# Designing a minibinder for an ArnR1-like protein

The target is an archaeal ArnR1-like winged helix-turn-helix domain-containing protein.

Target sequence: MIKITKTQRLILYSLGQFYKSLNQPLSEKHLKLRTSKIAFIELLLSSRIMGKQERALYKNLETLEDKKLIEYHNRKIKLTEKGVKIIDKINKEVKQFNNVKEYFKEVKKPKRKLQTTIS

Starting binder: SFSKKELREMKKEVEDNLKDAQKAFKAWEKSDDDDDKEAQLDLYTAVAKFIHAAVMYQYALKQSQ

In silico complex, binder last:
Amino acid sequence: MIKITKTQRLILYSLGQFYKSLNQPLSEKHLKLRTSKIAFIELLLSSRIMGKQERALYKNLETLEDKKLIEYHNRKIKLTEKGVKIIDKINKEVKQFNNVKEYFKEVKKPKRKLQTTIS
Amino acid sequence: SFSKKELREMKKEVEDNLKDAQKAFKAWEKSDDDDDKEAQLDLYTAVAKFIHAAVMYQYALKQSQ
């Protein structure tokens, strides 16, 4: 089992979303990124959602690489098969969570999940 | 190509989604054990929206050169 921190999970998920978004405008199956590691890092730093220190972000990325969840090829970041599996699990959790939220909005959140006998 | 109006709307979406992601991040930092999973999943959702909007805006800017 590959163990990563919550911040590392967020970084990995963000990378997955970054690649997913880059593929959608071109309607292409593979992503031939000219987007460098620096472009992804700059996006994350400007958002301030991963912390403020660039060195901390690089350290987390190094750990993700050491655990074989990402790879670097010619200044580009690539997701490994193991990395994609973790991202897919996160995507399923997010989808299930959002489905539950929309259900509760529609029915104004039932107070109990018990079988309610309405006579 | 994209019109000036479309680019303005896309930029606003990036800015709004960034604010939402920052708000979600602060809420996650302040969450307790009972709310931590919900706050984390809300954060993932907000970050995804921000990244998508940012990438689409960058693409639109390049197409309008």

All structures and outcomes here are computed predictions, not measurements, and real binding may differ.

## Variant 1

What does Phe25→Tyr + Leu43→Phe do to the starting binder?

Result: Predicted affinity falls. The binder's new Phe43 keeps target Leu10 and reaches Ile49, but position 25 now only grazes Ile49, so the rings may compete for space. Binder Tyr44 also loses its hydrogen bond to target Arg9.

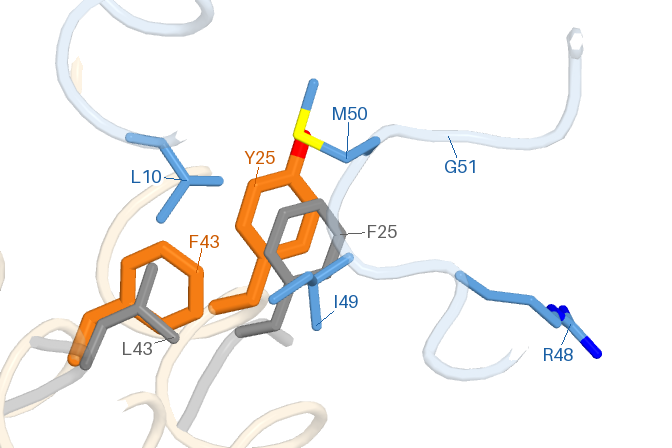
Phe25→Tyr + Leu43→Phe, with old side chains gray, new ones orange, and target residues, including Leu10 and Ile49, blue. Here and below, any dashes link polar atoms that lie close in one sampled model; a bond that most other predictions lack is treated as absent in the text.

## Variant 2

How does Gln22→Met + His52→Tyr fare?

Result: It underperforms the starting design in silico. Methionine cannot replace glutamine's hydrogen bond to the target's Ser47 backbone, and tyrosine merely rests against target Ser21, where histidine made a hydrogen bond. Either polar loss could contribute.

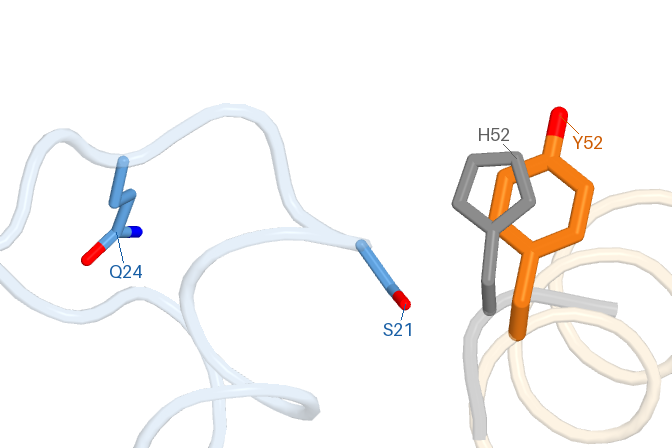
His52→Tyr beside target Ser21 and Gln24.

## Variant 3

What follows from Phe25→Tyr + Asp42→Glu?

Result: Predicted affinity rises, making this the current lead. Tyr25 spreads across target Leu10, Ile49 and Met50, where phenylalanine met only Ile49. Glu42 preserves the packing against target Phe97 and the salt bridge to Lys101. Wider hydrophobic coverage may explain the gain; Tyr25 lacks it when paired with binder Phe43 in variant 1.

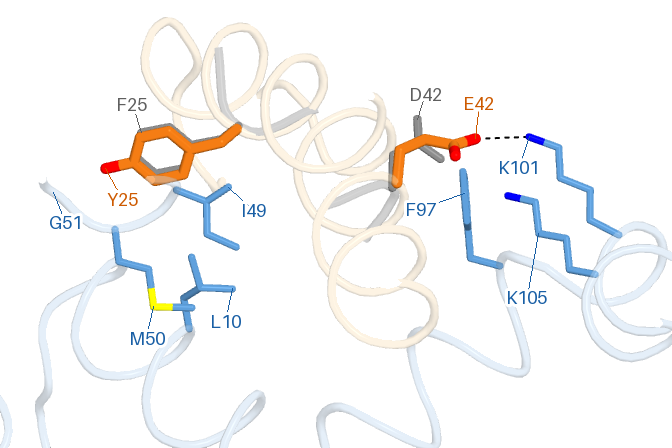
Phe25→Tyr + Asp42→Glu near target Ile49, Met50 and Lys101, with the old binder superimposed on the new pose.

## Variant 4

How does Glu42→Arg + Tyr59→Gln compare with the current lead?

Result: It is predicted to bind better, and both mutations are kept. Arg42 still lies against target Phe97 but trades the Lys101 salt bridge for neighboring positive charges. Gln59 brushes target Leu22, whereas tyrosine had no lasting contact. The benefit may be indirect: binder Asp36 and Lys37 gain salt bridges to target Lys6 and Glu93, respectively.

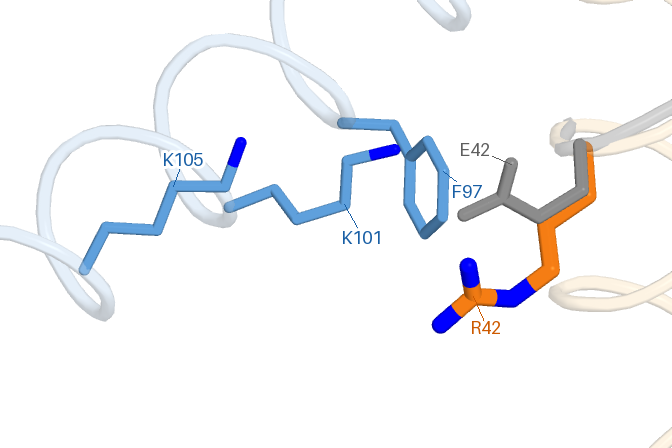
Glu42→Arg beside target Phe97, Lys101 and Lys105.

## Variant 5

What happens with Lys37→Arg + Glu38→Asp + Phe50→Leu + Val55→Ile?

Result: Predicted affinity falls sharply. Leu50 loses the ring's packing against target Leu43 and Ser47, and Arg37 drops the salt bridge to target Glu93. Asp38 and Ile55 keep their predecessors' partners. Even conservative substitutions can apparently give up important contacts.

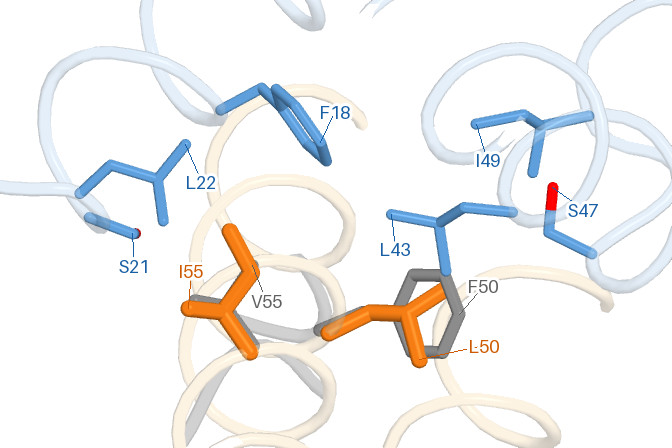
Val55→Ile + Phe50→Leu among target Phe18, Leu22, Leu43 and Ser47.

## Variant 6

What is the effect of Glu29→Ile + Tyr44→Trp?

Result: The pair is predicted to destabilize the complex greatly. Uncharged Ile29 forfeits a salt bridge to target Lys52. Trp44 occupies tyrosine's site among target Leu10, Tyr13, Ile90 and Val94, but without the Arg9 hydrogen bond. Its bulk may also disturb binder Thr45, which stops bonding to target Asn98.

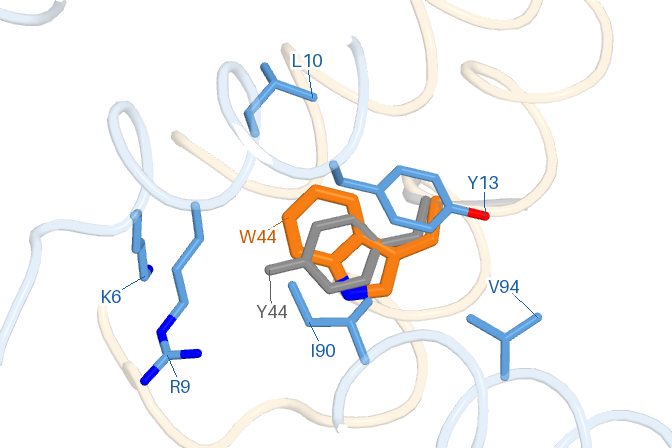
Tyr44→Trp amid target Arg9, Leu10, Tyr13, Ile90 and Val94.

## Variant 7

How does the complex respond to Leu41→Met + Arg42→Glu?

Result: The pair is predicted to be tolerated, with no clear change, so the current lead stays. Methionine covers the same target residues as leucine: Glu93, Val94 and Phe97. Glu42 restores the salt bridge to target Lys101, perhaps offset by those lost at binder Glu29, Asp36 and Lys37.

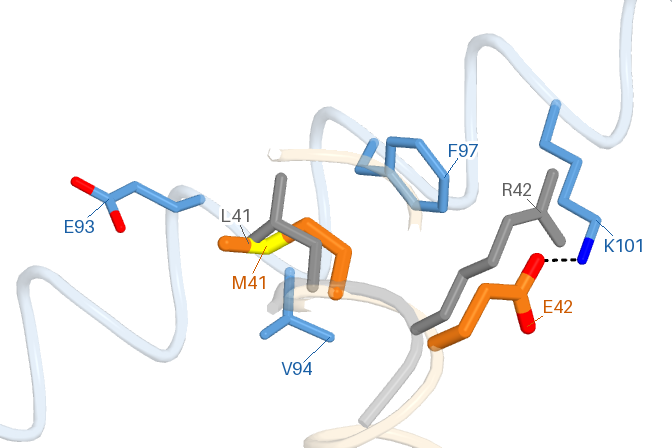
Leu41→Met + Arg42→Glu facing target Glu93, Val94, Phe97 and Lys101.

## Variant 8

What does Thr45→Tyr + Ala48→Tyr do?

Result: The variant is predicted to bind worse. Tyr45 exchanges threonine's hydrogen bond to target Asn98 for packing against Val94 and Asn98. Tyr48 meets target Tyr13 and Gln17, just as alanine did, so its extra bulk finds no new partner.

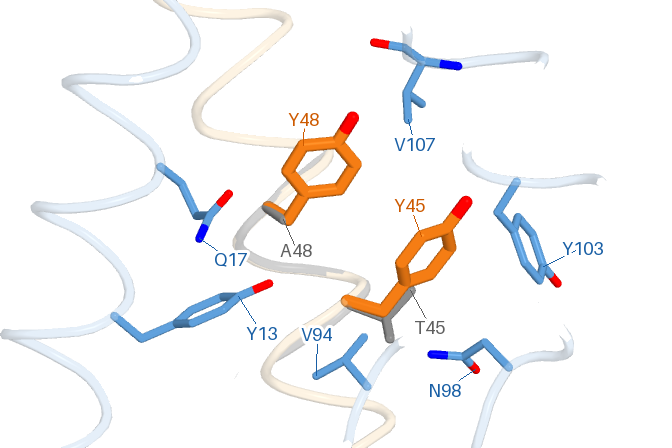
Thr45→Tyr + Ala48→Tyr near target Tyr13, Gln17 and Asn98, with the old binder overlaid on the new pose.

## Variant 9

How does Gln22→Arg + Trp28→Phe + Leu41→Met + Ala48→Gly fare?

Result: It outperforms the current lead in silico and replaces it. Arg22 keeps the bond to the target's Ser47 backbone and adds packing against Ile49. Phe28 stays on target Lys6, and Met41 retains leucine's partners. Gly48 only skims target Tyr13 and Gln17, possibly making room for the new backbone hydrogen bond between binder Tyr44 and target Tyr13. No single mutation can be credited.

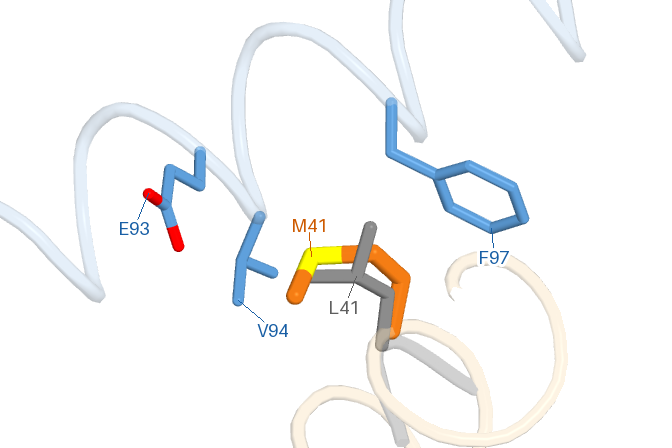
Leu41→Met against target Glu93, Val94 and Phe97.

## Variant 10

What comes of Ala21→His + Arg22→Val + Tyr25→Phe + Ile51→Arg?

Result: The combination is predicted to be highly damaging. The binder cannot be placed reliably, so its new contacts are unknown. In the current lead, positions 21, 22 and 25 surround target Ile49, while Ile51 sits against target Phe18 and Leu43, a hydrophobic spot probably unsuited to arginine.

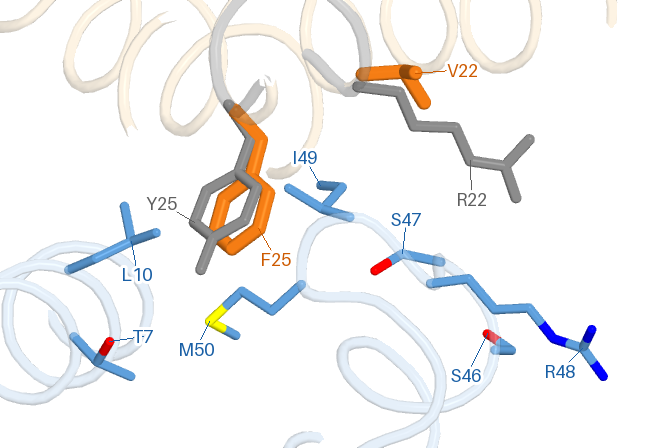
Tyr25→Phe + Arg22→Val near target Leu10, Ser47 and Ile49, with the variant placed on the earlier design's pose.

## Variant 11

What about Gly48→Ser + Ile51→Phe?

Result: Predicted affinity falls. Ser48 gains a hydrogen bond to target Gln17, and Phe51 extends to target Phe40 and Leu44. However, binder Met56 leaves target Ser21, and binder His52 swaps its bond to that serine for one involving the backbone. The larger side chains may shift the binder's second helix.

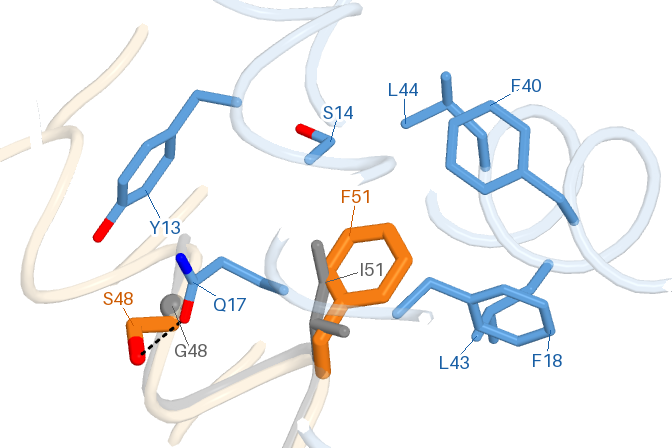
Ile51→Phe + Gly48→Ser among target Gln17, Phe18, Phe40 and Leu44.

## Variant 12

How does Ala21→Leu + Met41→Leu compare?

Result: It underperforms the current lead in silico. Both positions keep their partners, but binder Leu18 and Arg22 lose target Ile49, and binder Tyr25 leaves target Met50. Leu21, also on Ile49, may crowd its neighbors, though the return to Leu41 could matter too.

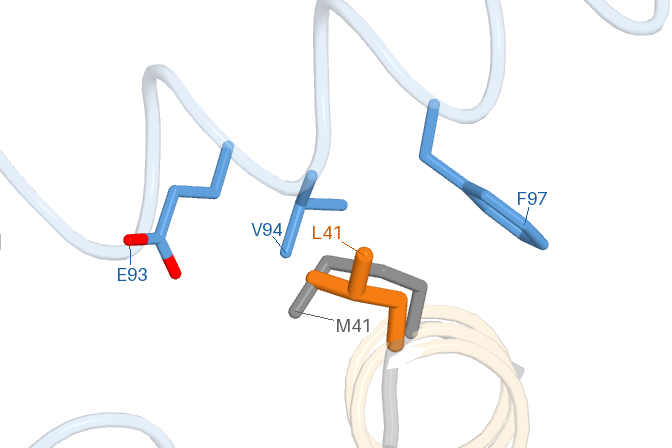
Met41→Leu beside target Glu93, Val94 and Phe97.

## Variant 13

What follows from Met41→Val + Tyr44→Phe + Val47→Glu + Gln58→Met?

Result: This variant is predicted to bind far worse. The shorter Val41 misses target Glu93, and Phe44 loses the hydrogen bonds to target Arg9 and Tyr13. Glu47 bonds to target Ser47 but places a charge against hydrophobic Leu10, probably at a cost. Position 58 remains marginal.

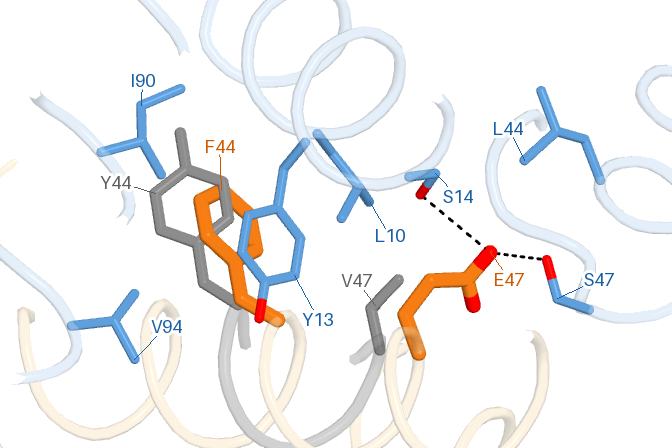
Tyr44→Phe + Val47→Glu near target Leu10, Tyr13 and Ser47.

## Variant 14

What happens with Arg22→Phe + Tyr25→Phe + Ser31→Asn + Tyr44→Phe?

Result: These mutations are predicted to destabilize the complex. Phe22 abandons target Ser47 and Ile49 for Arg48, Phe25 slides from target Leu10 toward Gly51, and Phe44 lacks the hydroxyl for bonding to target Arg9. Asn31's new backbone hydrogen bond with target Lys6 apparently does not compensate.

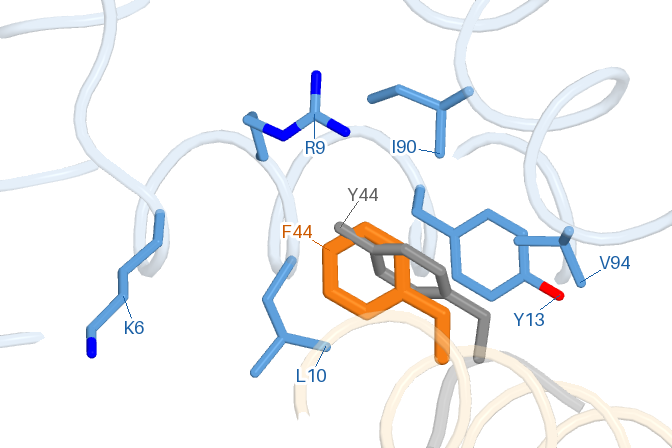
Tyr44→Phe among target Arg9, Leu10, Tyr13 and Val94.

## Variant 15

What is the effect of Leu18→Phe + Gly48→Ser?

Result: Predicted affinity falls steeply. Phe18 covers target Ser47 and Ile49 as leucine did, but may displace binder Arg22, whose bond to the Ser47 backbone disappears. Ser48 again bonds to target Gln17, and again binder His52 and Met56 lose their original contacts with target Ser21.

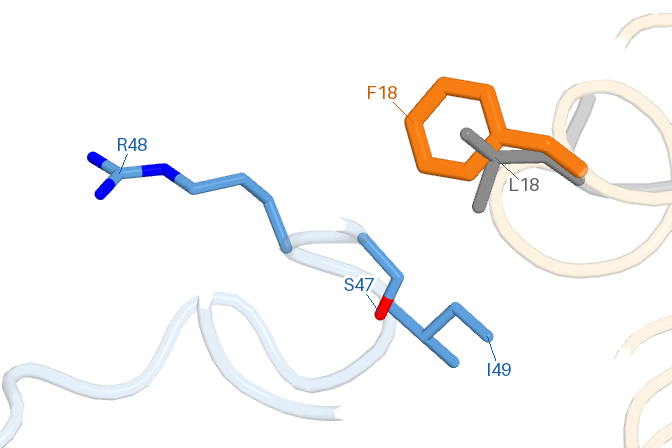
Leu18→Phe beside target Ser47, Arg48 and Ile49.

## Variant 16

How does Leu43→Ile + Gly48→Tyr + Phe50→His + Ile51→Arg fare?

Result: It is predicted to be severely damaging. Ile43 keeps target Leu10 and Tyr48 leans on target Gln17, but His50 and Arg51 make only glancing contact. Their hydrophobic predecessors together covered target Phe18, Leu43 and Ile49, a surface that probably suits polar side chains poorly.

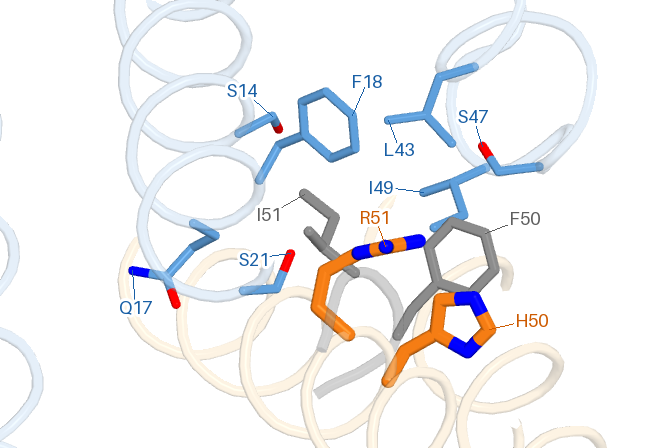
Ile51→Arg + Phe50→His facing target Phe18, Leu43 and Ile49.

## What the predictions favor

Variant 9 is the best design, predicted to bind far better than the start through a confidently modelled interface. It carries Gln22→Arg + Phe25→Tyr + Trp28→Phe + Leu41→Met + Asp42→Arg + Ala48→Gly + Tyr59→Gln.

Final binder: SFSKKELREMKKEVEDNLKDARKAYKAFEKSDDDDDKEAQMRLYTAVGKFIHAAVMYQQALKQSQ

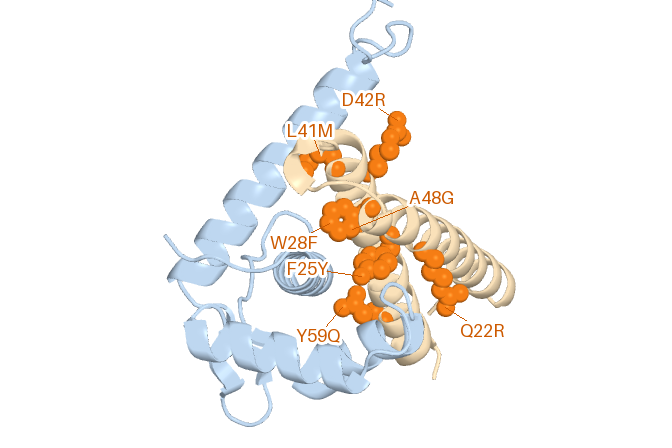
The final complex, with the target pale blue, the binder pale orange, and side chains that differ from the start as orange spheres.

Every variant combines mutations, so preferences at single positions are inferences. On the binder's first helix, the predictions favor surrounding target Ile49 with Leu18, a small Ala21, Tyr25, and a hydrogen-bond donor at 22 that reaches the target's Ser47 backbone.

On the second helix, they favor hydrophobic Met41 against target Val94 and Phe97, and Phe50, Ile51 and Val55 across the patch around target Phe18 and Leu43. Binder Tyr44 offers both ring packing and a hydrogen bond to target Arg9, while polar Thr45 and His52 bond to target Asn98 and Ser21. Binder position 48 appears best kept tiny, and 42 accepts either charge.

The predictions argue against charges at binder positions 47 and 51, losing Phe50, and extra bulk at 18, 21, 43, 44 or 48. Added contacts seldom seem to pay when they disturb existing hydrogen bonds.